# Fitting a helical minibinder to a clostridial YkuS family protein

The site on this YkuS family protein from Clostridia posed a mixed chemical problem. Methionines, other nonpolar side chains and an exposed strand edge lay beside a helix rich in aspartate and glutamate, so a binder had to cover greasy surface, satisfy backbone polar groups and accommodate negative charge all at once.

Target sequence: MDRIVAVDEDLSSLKEALEEHGYSVVGLGEGDIKKAHAVVVSGMDQNIMLMEDIKTKVPVFSAEGKTQREIIEDLEEYFENLH

Starting 66-residue minibinder: DLLRFTRQKIIYHEQEYFGAASRLVRLQESGEASLAELLDARRQMAINRGQVEFWHAVRREVRAAQ

Structure prediction before any mutation:
């Protein structure tokens, strides 16, 4: 299962939890983000310049107001319903 | 299930927010966007952020009732 998630580097504990759940985690760097199938950002007031590098078809999830479990649930639902 | 429903609403409005934010960036960088287009993108961001905050509040109440 090749599920690549780009995660804001400020969310280091989420990165570890996602790796434990079988995800491949990359950063928000330009080369890395192009490989990602989903993006997790730390909040909804994120740097607008970052939005330029994100593909329009790749979902962006916010960690704001969510526990790690809730973020992982959001990602698992997305990937399980993908066709 | 109320928890699943509220989560889906949060995800939906997050996607609408980030879609509008992405559009705003593209409009600003083009140099060709009208004032109306810029204001619409900002309005969609504000509407969807409010919806995310609302559904987070609803979800907290649902969790407290269970």

All structures and binding outcomes here were computed, not measured in the lab.

In the starting model, the binder's first helix ran from the target's acidic helix, past the strand at target V60 to S62, to the surface around target M51. Its second helix faced target M44, D45, E64 to K66, and E70. Each variant carried a pair of binder mutations and was compared with the baseline, the best design up to that point.

## S22L and H56N

With S22L and H56N introduced, the predicted verdict for binding was a large improvement. On the first helix, S22 had only grazed target T56, whereas leucine settled against target M51, a suitably nonpolar partner. On the second, H56 had rested on the target's G65 and K66, and the smaller asparagine just brushed that loop. Binder R7 also lost its salt bridge to target D74 and met target E73. The leucine contact was a plausible source of the gain, though neither mutation was tested alone. This variant became the baseline.

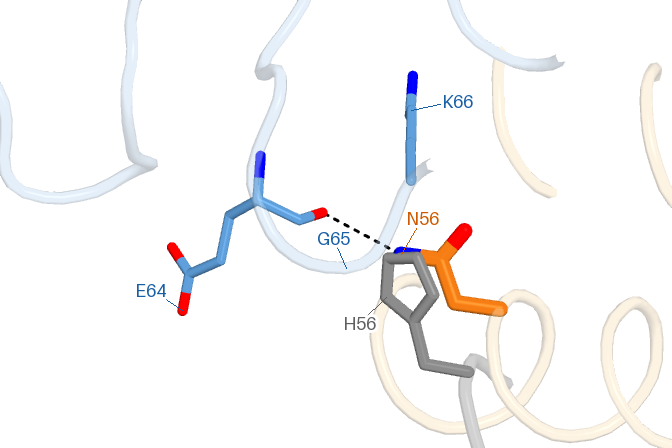
H56N beside target E64, G65 and K66, with the old side chain gray, the new one orange and target residues blue. Dashes in these pictures mark polar contacts in a single prediction; the text follows the consensus of the predictions, so the two can differ.

## E14D and Y17M

Under E14D and Y17M, predicted affinity moved upward. Both sat on the first helix. The shorter D14 preserved glutamate's hydrogen bond to the target S62 backbone and its salt bridge to target K66, still near the like-charged target D74. M17 stayed against target M44 but gave up tyrosine's backbone hydrogen bond. Binder I11, F18 and L22 newly reached target Y78, I54 and E52, respectively, while a few other contacts lapsed. The smaller side chains may have let the helix seat better. Both mutations were carried into the new baseline.

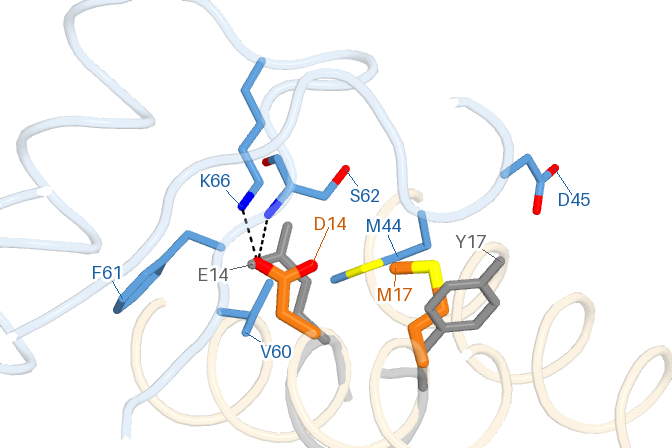
E14D and Y17M with target M44, S62 and K66.

## V25Y and Q51E

For V25Y with Q51E, the predicted binding verdict was neutral. Late in the first helix, tyrosine kept valine's contacts with target I48 and E52 but exchanged target M51 for M49. Binder position 51 had no lasting target contact in either form. The ring apparently fitted without adding a net benefit, and the baseline was retained.

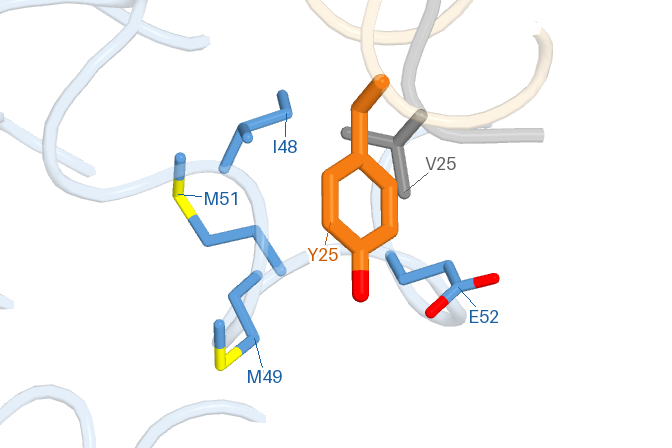
V25Y among target I48, M49, M51 and E52.

## F18I and V52F

The F18I and V52F variant's predicted affinity sank far below the baseline, and it could not be placed reliably on the target. Binder F18 had spanned target M44, M51, I54 and V60, a nonpolar patch that branched isoleucine may have covered poorly. V52, on the second helix, had only skimmed target K66, and a ring there may have caused crowding.

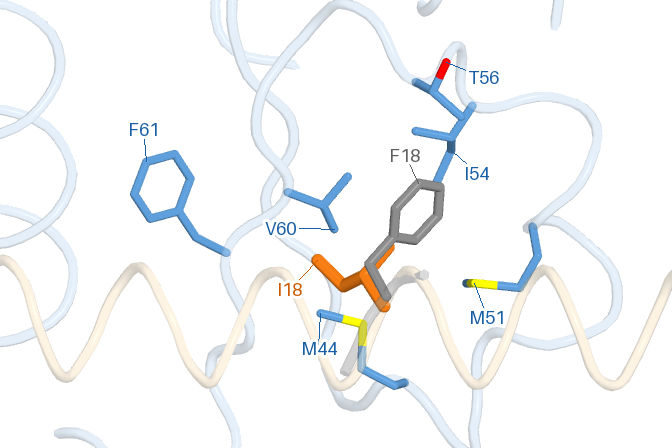
F18I, overlaid on the baseline pose, with target M44, M51, I54 and V60.

## I10Y and A21F

Together, I10Y and A21F read as a large loss for predicted binding, with no trustworthy pose. On the first helix, I10 had lightly touched target K66 and D74, and A21 had lain against target M51. An alanine already in contact suggested little spare room, although either new ring could have been responsible.

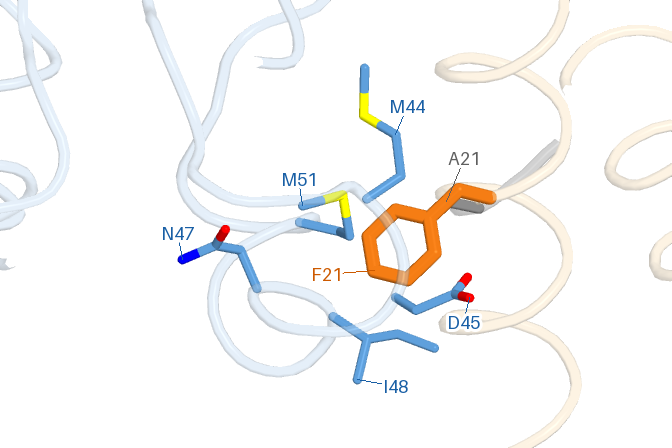
A21F, overlaid on the baseline pose, near target M44, I48 and M51.

## M17Y and R49Y

The computed outcome of M17Y and R49Y was a strongly destabilized complex. The restored Y17 touched target M44 without regaining its backbone hydrogen bond. On the second helix, R49 had formed salt bridges with target D45 and E64, whereas tyrosine lay against E64 and hydrogen-bonded to it. The binder shifted, and its D14 and N56 lost their hydrogen bonds to the target backbone. A neutral ring was probably a poor substitute for a cation between acids.

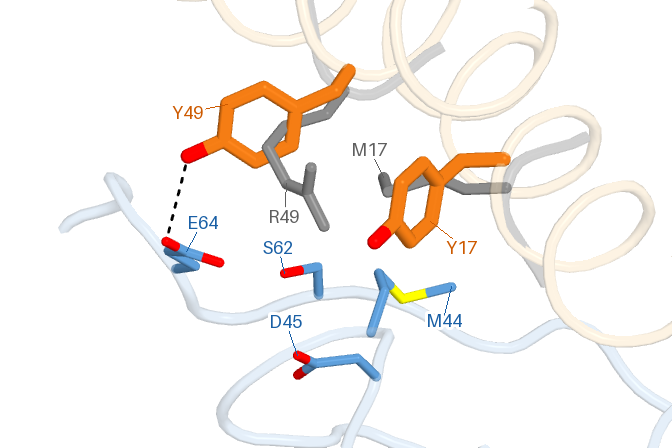
R49Y and M17Y with target M44, D45, S62 and E64.

## M45G and R59S

When M45G and R59S were introduced, the prediction was severe impairment, and no dependable pose emerged. Binder M45 had covered target M44 and D45. Further along the second helix, R59 had bonded to the target E70 backbone and paired with target E73 and D74. Serine lacked that reach and charge, while glycine removed a nonpolar side chain and may have loosened the helix.

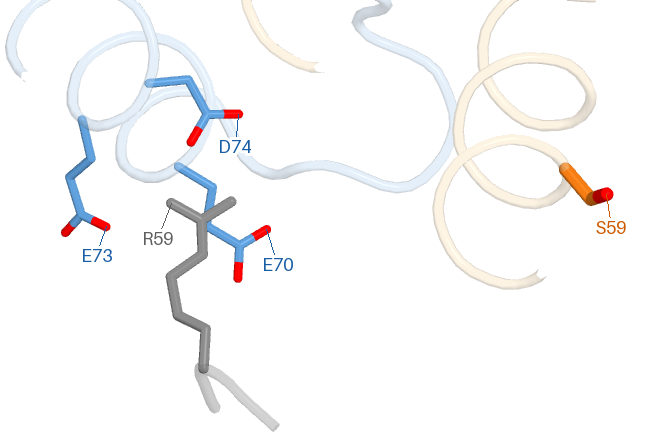
R59S, overlaid on the baseline pose, facing target E70, E73 and D74.

## D14M and Q15N

Under D14M and Q15N, modelled affinity fell steeply, leaving the binder's placement uncertain. These neighbors had held the target's strand edge, D14 through the S62 backbone and Q15 through the V60 backbone. Methionine could not replace aspartate's charge pairing with target K66, and asparagine may have been too short to reach the strand.

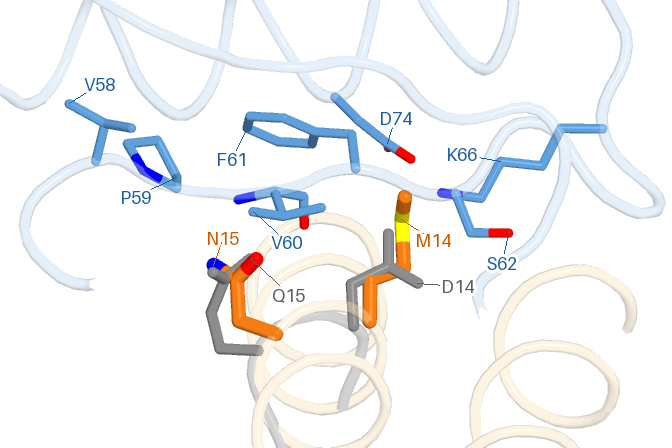
D14M and Q15N, overlaid on the baseline pose, along target P59, V60, S62 and K66.

## R7L and L22A

Looking at R7L and L22A, the computed verdict was highly unfavorable. L7 lay against target D74, E77 and Y78 but could not keep arginine's salt bridge to E77. A22 lost leucine's contacts with target M51 and E52, merely grazing target I48. The pose moved, and binder R4 and Q8 also let go of target E77, suggesting that the first helix was less well anchored at both ends.

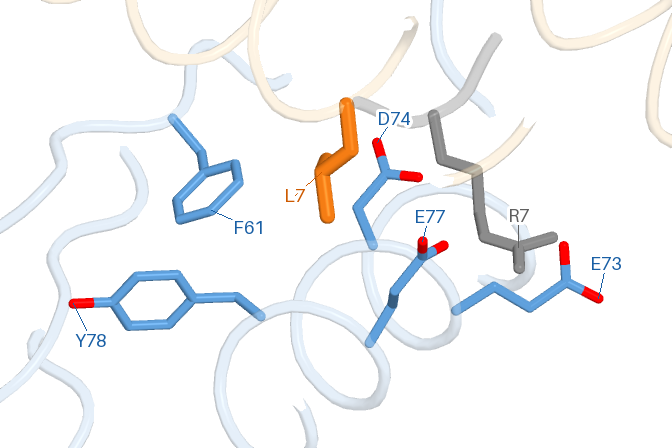
R7L near target E73, D74, E77 and Y78.

## E32G and R63Y

With E32G and R63Y, expected affinity dropped well below the baseline, and no convincing complex formed in the model. E32 sat in the binder's loop without regular target contact. R63, near the end of the second helix, had paired with target E73 despite lying against the like-charged target R69. Losing that salt bridge may have mattered, as may a more flexible loop.

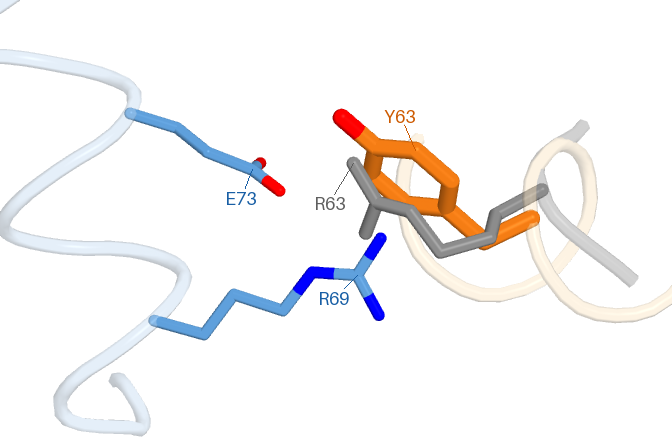
R63Y, overlaid on the baseline pose, beside target R69 and E73.

## L22Y and N56Y

The pairing of L22Y and N56Y amounted to a major predicted loss, without a credible pose. Binder L22 had fitted against target M51 and E52. In this baseline, binder N56 hydrogen-bonded to target E70 and the target G65 backbone. Tyrosine may have been too bulky at either site, and its hydroxyl could hardly mimic a short amide.

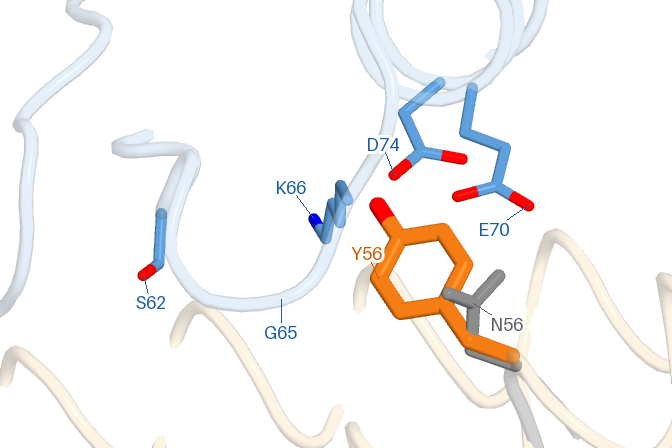
N56Y, overlaid on the baseline pose, near target G65, K66 and E70.

## A21Y and N56R

The modelled result of A21Y and N56R was marked destabilization, with the binding geometry unresolved. Tyrosine put a ring where alanine had met target M51. Arginine offered a charge suited to target E70 but was perhaps too long to reproduce asparagine's bond to the target G65 backbone.

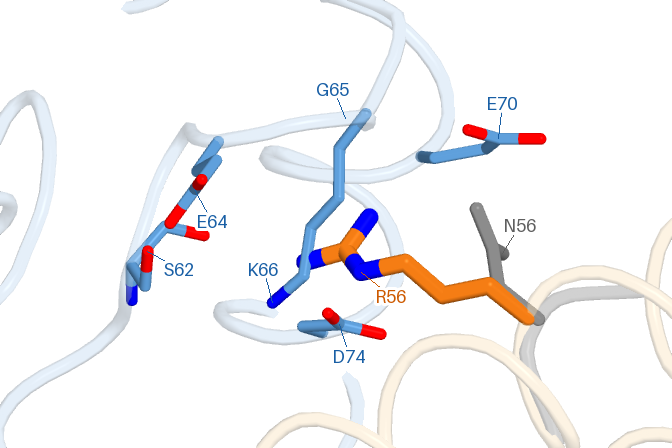
N56R, overlaid on the baseline pose, among target E64, G65, K66 and E70.

## A21Y and R49K

Once A21Y and R49K were introduced, binding was predicted to be greatly impaired. This time Y21 could be placed, trading alanine's target M51 contact for target M44 and I48 and bonding to the M44 backbone. K49 only brushed target E64, losing arginine's salt bridges despite keeping its charge. Binder D14 also lost its hold on the target S62 backbone. The tyrosine's new contacts may have come at the expense of the wider fit.

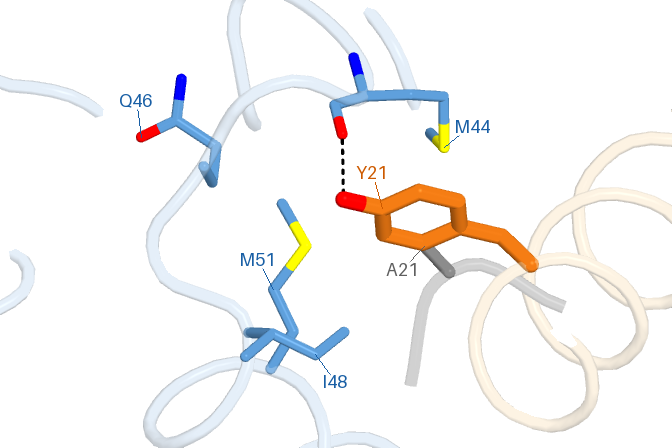
A21Y with target M44, I48 and M51.

## E29D and N56D

Under E29D and N56D, computed affinity declined sharply, and the pose was unreliable. D29 kept a negative charge at the end of the first helix, where glutamate had sat near target E52. D56 matched asparagine's size but lacked its hydrogen-bond donor and would probably have repelled target E70.

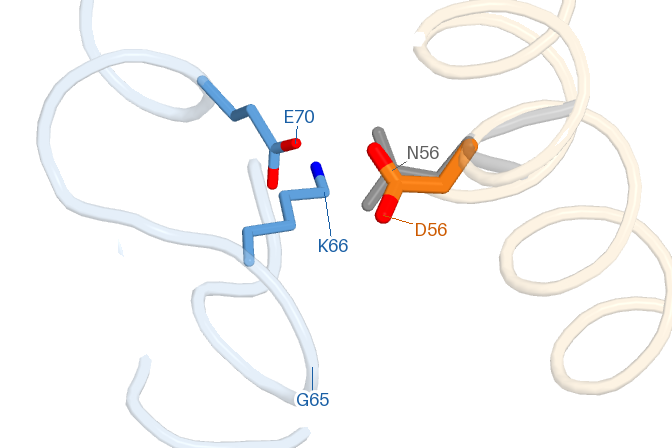
N56D, overlaid on the baseline pose, beside target G65, K66 and E70.

## Q15Y and M45L

For Q15Y with M45L, the predicted verdict was strongly unfavorable. Y15 lost glutamine's bond to the target V60 backbone and only skimmed target K57, P59 and V60. L45 lost methionine's contact with target M44 and scarcely reached target D45. Binder D14's bond to target S62 also disappeared, so the strand edge seemed poorly satisfied.

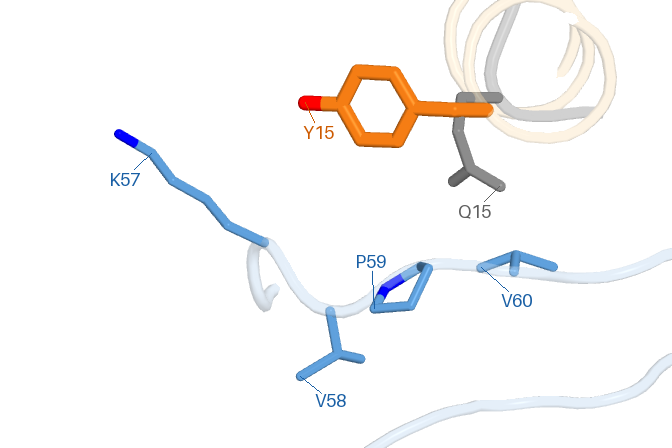
Q15Y beside target K57, V58, P59 and V60.

## D14L and F18L

The D14L and F18L variant was expected to bind far more weakly than the baseline and had no well-defined pose. L14 could neither hydrogen-bond to target S62 nor pair with target K66. L18 stayed nonpolar but, like isoleucine earlier, may have been too small for the patch between target M44 and V60.

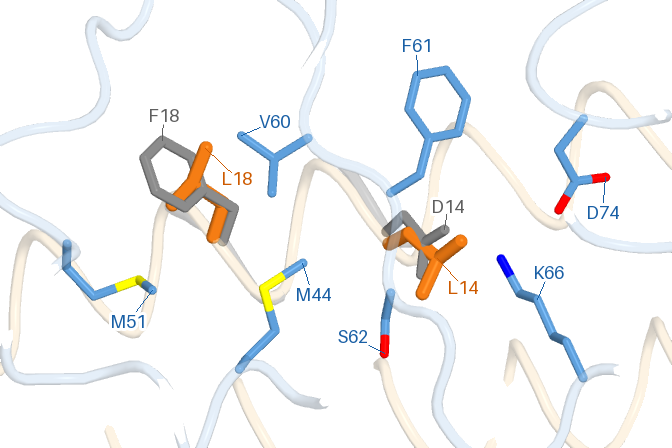
F18L and D14L, overlaid on the baseline pose, with target M44, M51, V60, S62 and K66.

## R49K and R63L

Taken together, R49K and R63L were a heavy loss for predicted binding, and the binder's position was doubtful. Lysine had already failed once to reproduce R49's salt bridges to target D45 and E64. Leucine removed R63's repulsion with target R69 but also its attraction to target E73, possibly a poor trade.

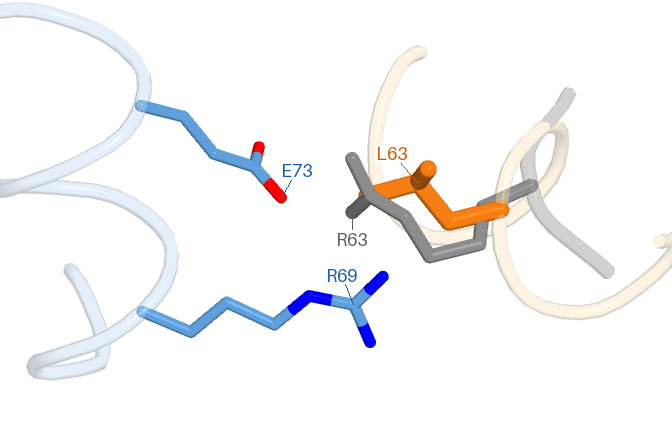
R63L, overlaid on the baseline pose, next to target R69 and E73.

## L24V and V52W

In the calculations, L24V and V52W badly destabilized the complex, leaving no reliable placement. Binder L24 had made no persistent target contact and V52 only a faint one with target K66, so lost contacts did not explain the result. Tryptophan may have crowded the target loop, or valine may have disturbed the binder's fold.

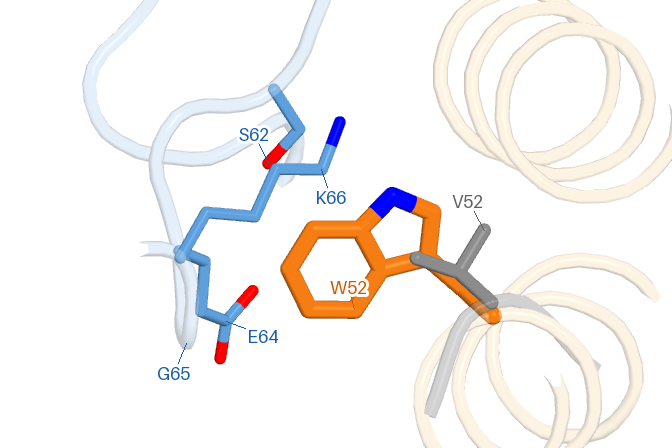
V52W, overlaid on the baseline pose, near target S62, E64, G65 and K66.

## R4H and Q15R

With R4H and Q15R introduced, the predicted verdict was impairment. At the start of the first helix, H4 kept a hydrogen bond to target E77 in place of arginine's salt bridge. R15 lost glutamine's bond to the target V60 backbone and made only glancing contact with target K57, P59 and Y78. Binder D14's bond to target S62 went too, suggesting again a weakened hold on the strand.

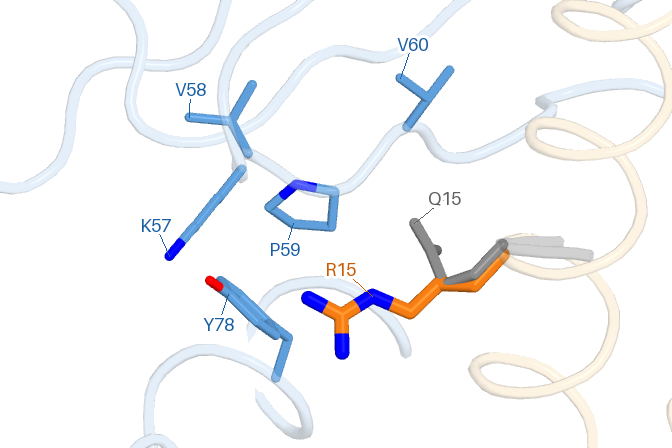
R15, from Q15R, near target K57, P59, V60 and Y78.

## The resulting design

The best design carried E14D, Y17M, S22L and H56N. It had a confidently modelled interface and was predicted to bind far better than the starting design.

Final sequence: DLLRFTRQKIIYHDQEMFGAALRLVRLQESGEASLAELLDARRQMAINRGQVEFWNAVRREVRAAQ

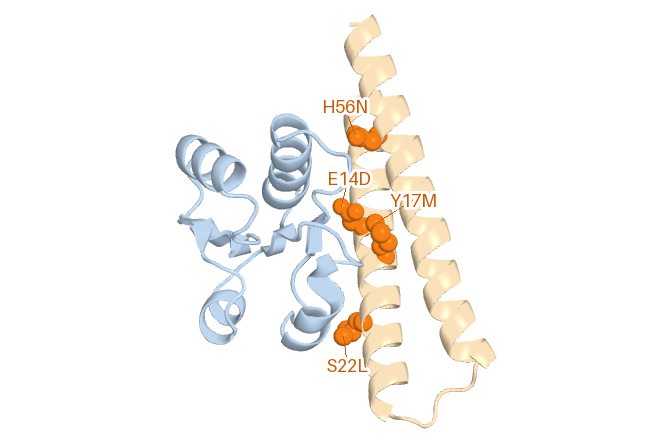
The final complex, with the target pale blue, the binder pale orange and the changed side chains as orange spheres.

## What the predictions favored at this site

Because mutations came in pairs, preferences at individual positions remained inferences. Over the target's nonpolar surface, the predictions favored an aromatic ring at binder position 18, flanked by methionine at 17, alanine at 21, leucine at 22 and methionine at 45. Position 25 accepted valine or tyrosine, and binder I11 covered target F61 and Y78.

Polar contacts appeared to depend on reach as well as chemistry. The favored set was a carboxylate at binder 14 for target S62 and K66, glutamine at 15 for the target V60 backbone, and a small neutral amide at 56 for target G65 and E70. Arginines suited the target's acids, with binder 4 and 7 facing E77, 49 facing D45 and E64, and 59, 60 and 63 lining the stretch from E70 to D74.

The predictions argued against rings at binder 21 or 52, aliphatic replacements for F18, charge or bulk at 56, disrupting the strand-edge hydrogen bonds, and giving up the interface arginines, even for lysine at 49.